The target is a CtsR family transcriptional regulator from a Bacillota bacterium.

Target sequence: MGSLSDYIESYLKLLLDNGPHDCVEVQRRELAERFRCAPSQINYVLSTRFTVERGYVVETRRGGGGYIRIYRLDEEPETSGIHMVYESVGDAIDRKAAEDLVARLVDMGVLDERDAACVRAAVFDQEDTEAPELERIIRARVLRAILMLMLTQPPTA

Starting minibinder: SRRRWIRRIEIYARIYNALLRVVRRAFDDDDDDDDDDDEDDFDDVDAIFGGDDDLLDLFRRLLRADADDIEDNIEEFLDALDEFMRENRD

The two are predicted to dock like this:
């Protein structure tokens, strides 16, 4: 006889098992409606059952209608890259650290050189501003979004 | 691997450039409070976000933000942008 938390965990794991690349996106509202529960119960399940120690990375936004993304870490290059992006980018990142991250992703075989060139063109060719702390924040948000797009798209057949 | 993300990366690149221009404007010492001419430099943003009035409104608040407000406004805009990009990923 399972608890509500057990049912939510099992559903999310089923979605991960049936989806490609050990990744699932779901709206928090959709989960809460499906299980007829408060968003705090969803947050509890994510924080206790989908932890880095258990082999998961969870990406959430603040607010009631946001999406939840769950990545299962499984030694594949894409999920190793996801873990590295999550740990390396943070809330702010300077240009050198961002360039070093992209180079590491290429060295790991997670990005090829064409993908890396696209990233560099998008976020490294711009002139400095008078507000370097804001630059680092914007860079982190945009770089993370770009890298996660690249790492979570299915490969071409 | 190729490709579905190329258009979306181009959008992020344009927005990154636009946000850096907003930051430069907010820290400009010229103290020009009535500067409608600079809004023409952001026509790319209007074209990208056509039909999403909430996102456009947040961006226009960035254009009016001073140095004291701009960080919170940027974070609010970036949160809304992430939602927009998810809803329009296909």
């Amino acid at each position: 006889m399972g608890s509500l938390s057990d049912y939510i965990e099992s559903y999310l794991k089923l979605l991960l098992d049936n989806g490609p690349h050990d990744c699932v996106e779901v709206q928090r509202r959709e989960l809460a409606e499906r299980f007829r529960c408060a968003p705090s119960q969803i947050n509890y399940v994510l924080s206790t059952r989908f932890t880095v120690e258990r082999g998961y990375v969870v990406e959430t936004r603040r607010g009631g209608g946001g999406y939840i993304r769950i990545y299962r870490l499984d030694e594949e290059p894409e999920t190793s890259g996801i873990h590295m992006v999550y740990e390396s980018v943070g809330d702010a990142i300077d240009r050198k650290a961002a360039e070093d991250l992209v180079a590491r992703l290429v060295d790991m075989g997670v990005l090829d050189e064409r993908d890396a060139a696209c990233v560099r063109a998008a976020v490294f060719d711009q002139e400095d501003t008078e507000a370097p702390e804001l630059e680092r924040i914007i860079r982190a948000r945009v770089l993370r979004a770009i890298l996660m797009l690249m790492l979570t798209q299915p490969p071409t057949a | 691997s190729r490709r579905r993300w190329i258009r979306r990366i181009e959008i992020y690149a344009r927005i990154y450039n636009a946000l850096l221009r907003v930051v430069r404007r907010a820290f400009d010492d010229d103290d020009d409070d009535d500067d409608d001419d600079d809004e023409d430099d952001f026509d790319d943003v209007d074209a990208i976000f056509g039909g999403d009035d909430d996102l456009l409104d947040l961006f226009r608040r960035l254009l009016r933000a001073d140095a004291d407000d701009i960080e919170d406004n940027i974070e609010e805009f970036l949160d809304a942008l992430d939602e927009f990009m998810r809803e329009n990923r296909d």

All structures and binding changes here are computed predictions, not laboratory measurements.

How is binding affected by N17→Q + D79→N + E83→D + R89→Y in the binder?

Negatively, the prediction says, so the starting design remains the parent. Binder position 17 loses its hydrogen bond to target Q126, and Y89 gives up a salt bridge to target E25. N79 reaches target R61 but trades its salt bridge with R141 for a hydrogen bond. The lost charge pairs may outweigh the gains.

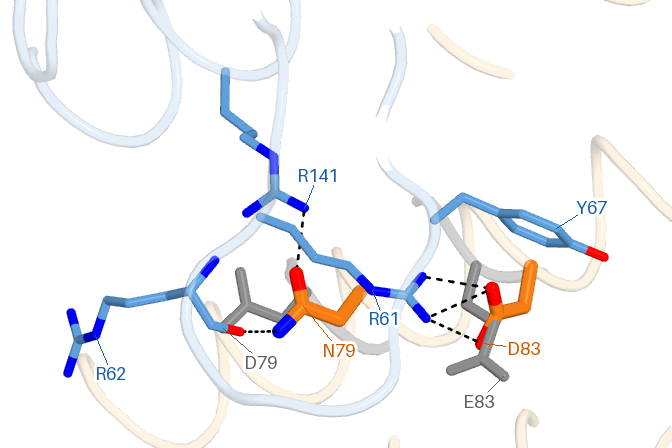
D79→N and E83→D beside target R61 and R141, with old side chains gray, new ones orange and target residues blue. Only one of the repeated predictions is pictured each time, with dashes for its possible hydrogen bonds; the text counts only contacts that most of the models share.

Is R86→W + D90→P a help, a hindrance or neither?

A predicted help, and this variant becomes the parent. On binder helix 4, R86 pairs with target E25 but sits near the positive R69. Tryptophan removes that repulsion and spreads across target strand residues C23, V24, E25, R69 and Y71. The binder's terminal P90 adds contacts with target H21 and L149, so either mutation could be responsible.

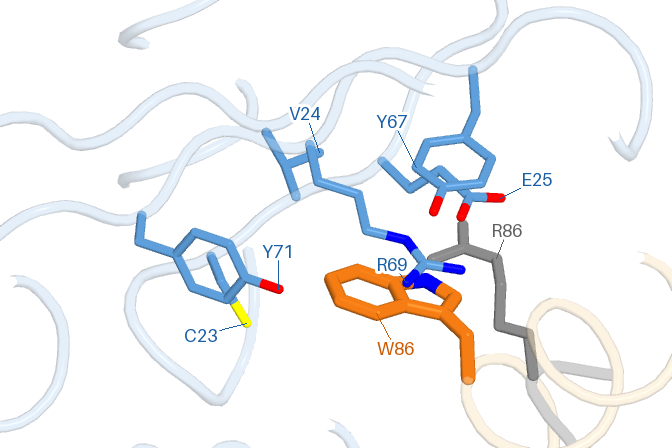
R86→W among target C23, V24, E25, Y67, R69 and Y71.

If Y16→R + E83→D + W86→R + P90→D were the only differences from the parent, would binding stay the same?

No, it is predicted to decrease. The binder's R16 and D83 form salt bridges with target E135 and R69, though each also lies near a like charge. The other mutations undo the previous changes, and losing the tryptophan's broad packing is a plausible cost.

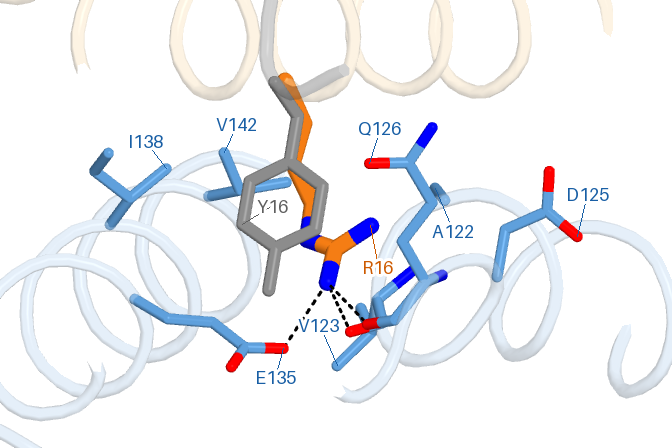
Y16→R near target V123, Q126, E135 and I138.

What is the expected outcome of A13→M + Y16→F?

Probably diminished binding. On binder helix 1, M13 extends to target A121, while F16 keeps the tyrosine's packing partners despite lacking its hydroxyl. Binder N17 and P90 lose some packing, but the contacts do not clearly explain the decline.

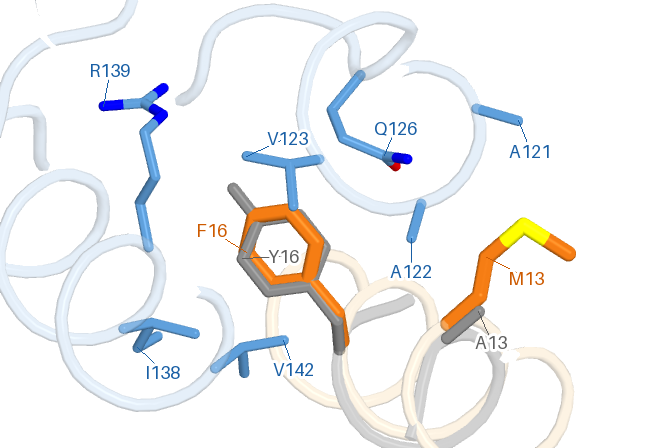
A13→M and Y16→F beside target A121, A122, V123 and I138.

Would R4→S + L19→Y + R24→G + E83→A likely compromise the binder's hold?

Yes, severely, according to the model. Binder position 19 loses target I138, and position 24 loses both T129 and a hydrogen bond to the target backbone at E127. Tyrosine may fit poorly where leucine sits, and glycine may destabilize helix 1.

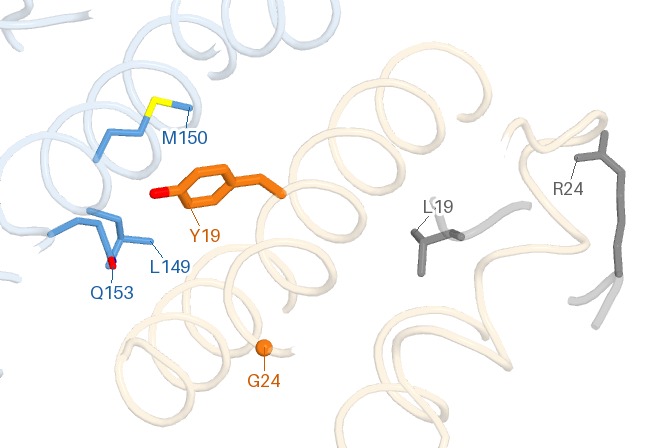
R24→G and L19→Y, with the old binder overlaid on the new pose and target L149, M150 and Q153 drawn.

How does binding respond to W5→I + F27→H + E71→I + D79→K?

Very negatively, in the prediction. Binder K79 puts a positive charge beside target R141, replacing a salt bridge with likely repulsion. H27 leaves the target's nonpolar A131 and L134 for E130, and I5 retains only target Q153. The damage cannot be assigned to one mutation.

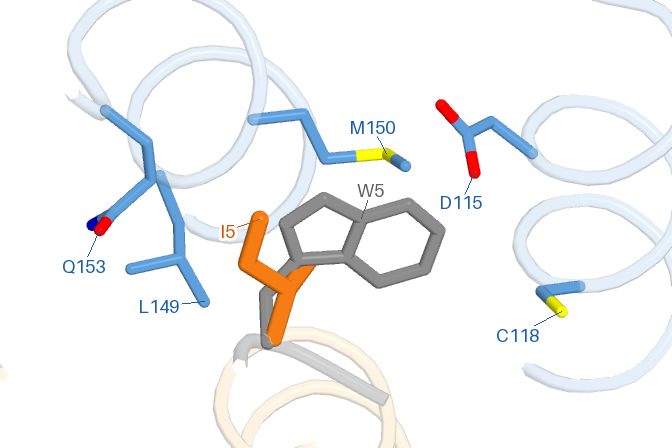
W5→I near target D115, C118, L149, M150 and Q153.

What is the verdict on W5→F + Y12→I + Y16→F + E75→K: help, hindrance or neither?

A large predicted hindrance. The binder's smaller F5 ring no longer reaches target D115, C118 or Q153, and I12 exchanges target A145 for V142. Binder F27, M85 and P90 also lose contacts, suggesting a poorer fit well beyond the mutated sites.

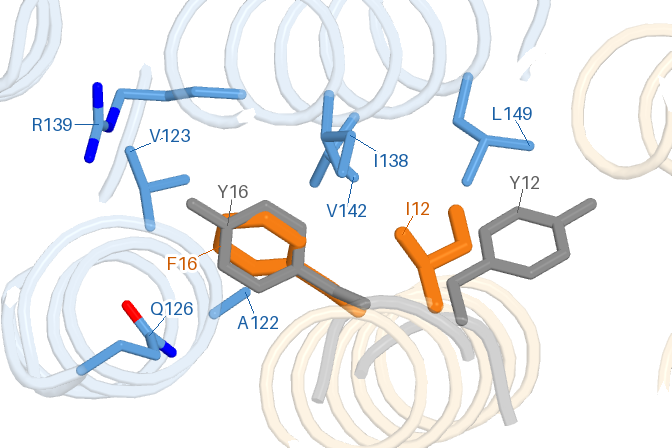
Y16→F and Y12→I with target V123, I138, V142 and L149.

With only L19→V + F27→E changed, would binding remain the same?

No, the model expects it to fall. Binder V19 still meets target I138, but E27 loses A131 and only grazes L134. A charged glutamate is probably a poor substitute for a ring against this nonpolar target patch.

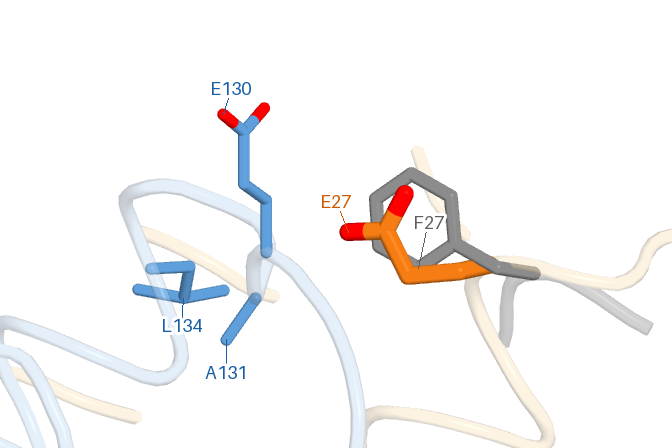
F27→E beside target E130, A131 and L134.

What outcome is expected from W5→I + R8→A + Y16→R + E71→K?

Probably improved binding, and all four mutations pass into the new parent. Binder R16 hydrogen-bonds to the target backbone at V123 and D125, a good use of arginine's donor groups. K71 lies along target L134 and I137, while the smaller I5 and A8 give up some contact. Both Y16→R and W5→I also appear in earlier losing variants, so their value may depend on the accompanying mutations.

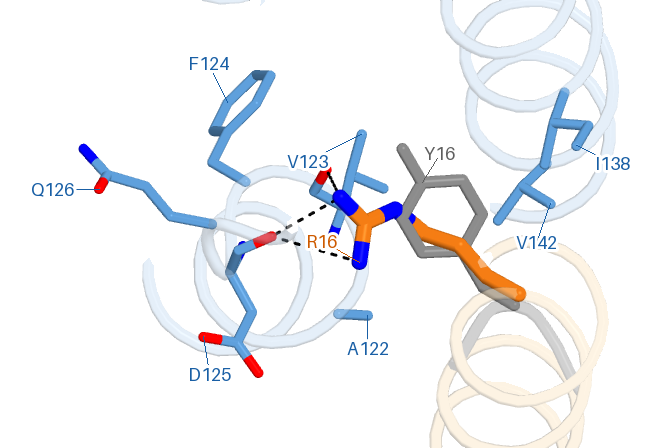
Y16→R among target V123, D125, Q126 and I138.

Is K71→E + L78→F likely to loosen the binder's hold?

Yes, a looser hold is predicted. Binder F78 adds target I138 and V142 to its R141 contact, E71 keeps the lysine's partners, and binder E75 gains a salt bridge to R141. These gains leave the result unexplained, although the larger ring might crowd the interface.

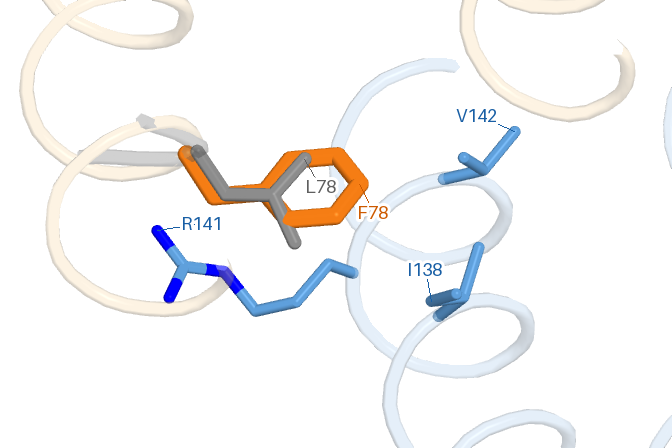
L78→F beside target I138, R141 and V142.

How is binding affected by A13→I + I74→T + E75→L + D82→E?

Negatively, as modelled. The binder's longer E82 leaves target Y67 and R69 to pair with R61 and R141. T74 also brings a polar hydroxyl toward the target's hydrophobic L134 and I138. Either shift could cost more than the new salt bridges return.

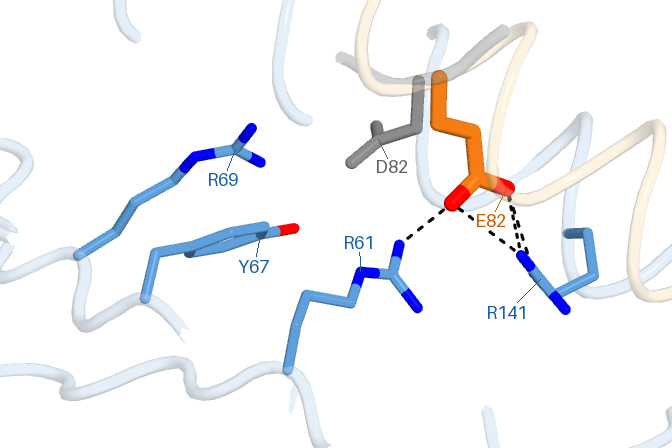
D82→E among target R61, Y67, R69 and R141.

Does A13→G + L78→F help, hinder or do neither?

It is predicted to hinder greatly. Binder G13 nearly loses target A122, and binder I9 and Y12 lose target M150 and I146, respectively. F78 again adds contacts in a losing variant. Removing alanine's methyl group may both leave a gap and make helix 1 less stable.

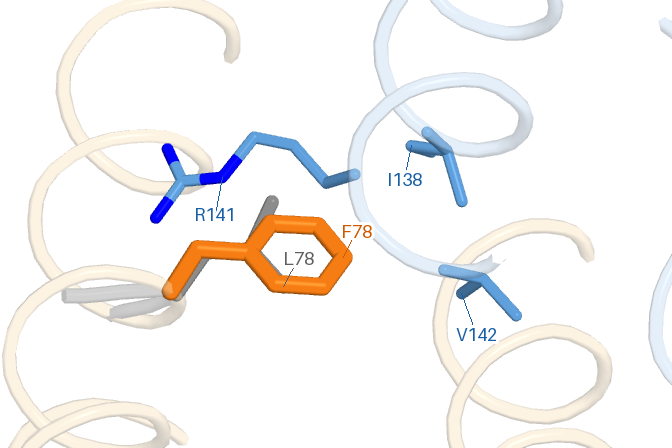
L78→F with target I138, R141 and V142.

If the parent changed only by K71→E + E75→H, would binding remain the same?

Yes, roughly, by prediction, and the parent is kept. Binder E71 still rests against target L134 and I137, while H75 hydrogen-bonds to R141. Position 71 seems to tolerate either charge, which casts suspicion on L78→F in the earlier pairing without isolating it.

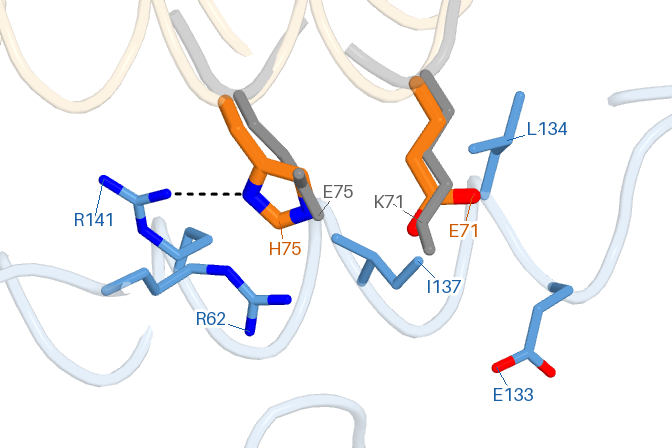
K71→E and E75→H near target L134, I137 and R141.

What is the expected effect of I9→V + E75→H?

Probably unchanged binding, so neither mutation is carried forward. The binder's shorter V9 loses target M150 but holds I146, and H75 now leans on target I137. This small exchange of packing appears tolerable.

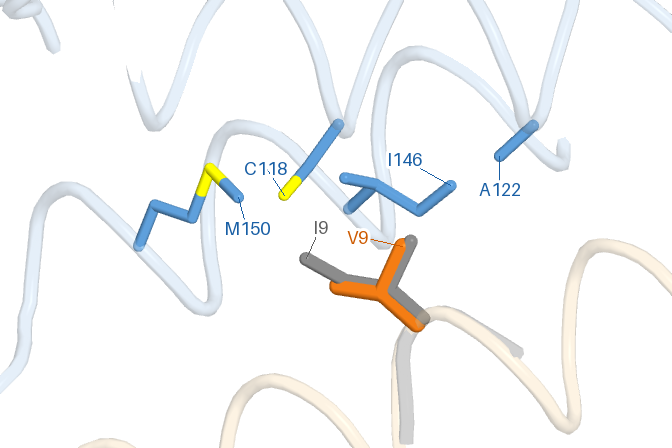
I9→V near target C118, A122, I146 and M150.

Would A8→Q + A13→Q + L20→V + E83→R likely compromise the hold?

Unlikely; the predicted hold stays about the same, and the parent stands. Binder R83 escapes the like charge of target E25 and meets G64 and Y67, while Q13 hydrogen-bonds to the target backbone at A121. Losses may offset this, since binder V20 and F27 let go of target T129 and A131, respectively.

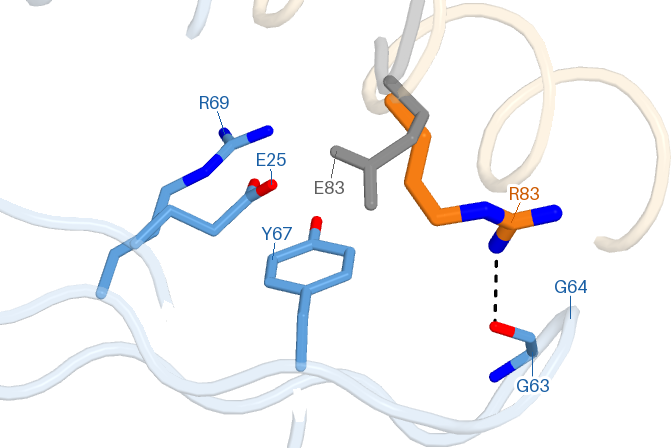
E83→R beside target E25, G64, Y67 and R69.

How does L19→F + F27→A affect binding?

Negatively, the model predicts. Binder F19 keeps target I138, but A27 touches E130 instead of A131 and L134, and binder I74 also loses L134. Uncovering that hydrophobic target patch is a plausible cause.

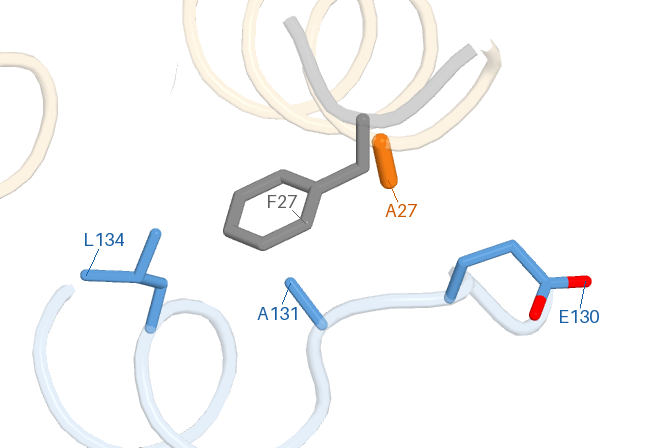
F27→A beside target E130, A131 and L134.

The best design overall carries W5→I + R8→A + Y16→R + E71→K + R86→W + D90→P. It is predicted to bind better than the start, with a confidently modelled interface.

Final sequence: SRRRIIRAIEIYARIRNALLRVVRRAFDDDDDDDDDDDEDDFDDVDAIFGGDDDLLDLFRRLLRADADDIKDNIEEFLDALDEFMWENRP

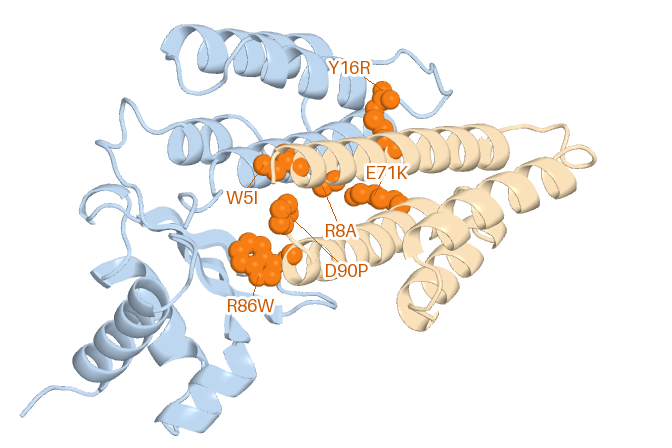
The final complex, with the target pale blue, the binder pale orange and side chains that differ from the start shown as orange spheres.

What does this target want from a binder?

The predictions favor a largely hydrophobic face on binder helices 1 and 4, though mutations always come in groups and individual roles are inferred. Binder I5, I9 and Y12 cover the target around I146, L149 and M150, and A13 meets target A122. Binder L19, V23, F27 and I74 cover the region around target L134 and I138. Leucine is favored at binder position 78, against target R141, and a broad aromatic at 86, against the target's strands.

Polar contacts complete the favored arrangement: binder R16 donates hydrogen bonds to the target backbone, and aspartates at 79 and 82 pair with target R141 and R69. Binder positions 9, 71, 75 and 83 appear to allow some variation.

The predictions argue against glycine in helix 1, phenylalanine at 16 or 78, removing the negative charge at 79, and replacing F27 with a small or polar residue. Extra contacts alone do not guarantee better predicted binding.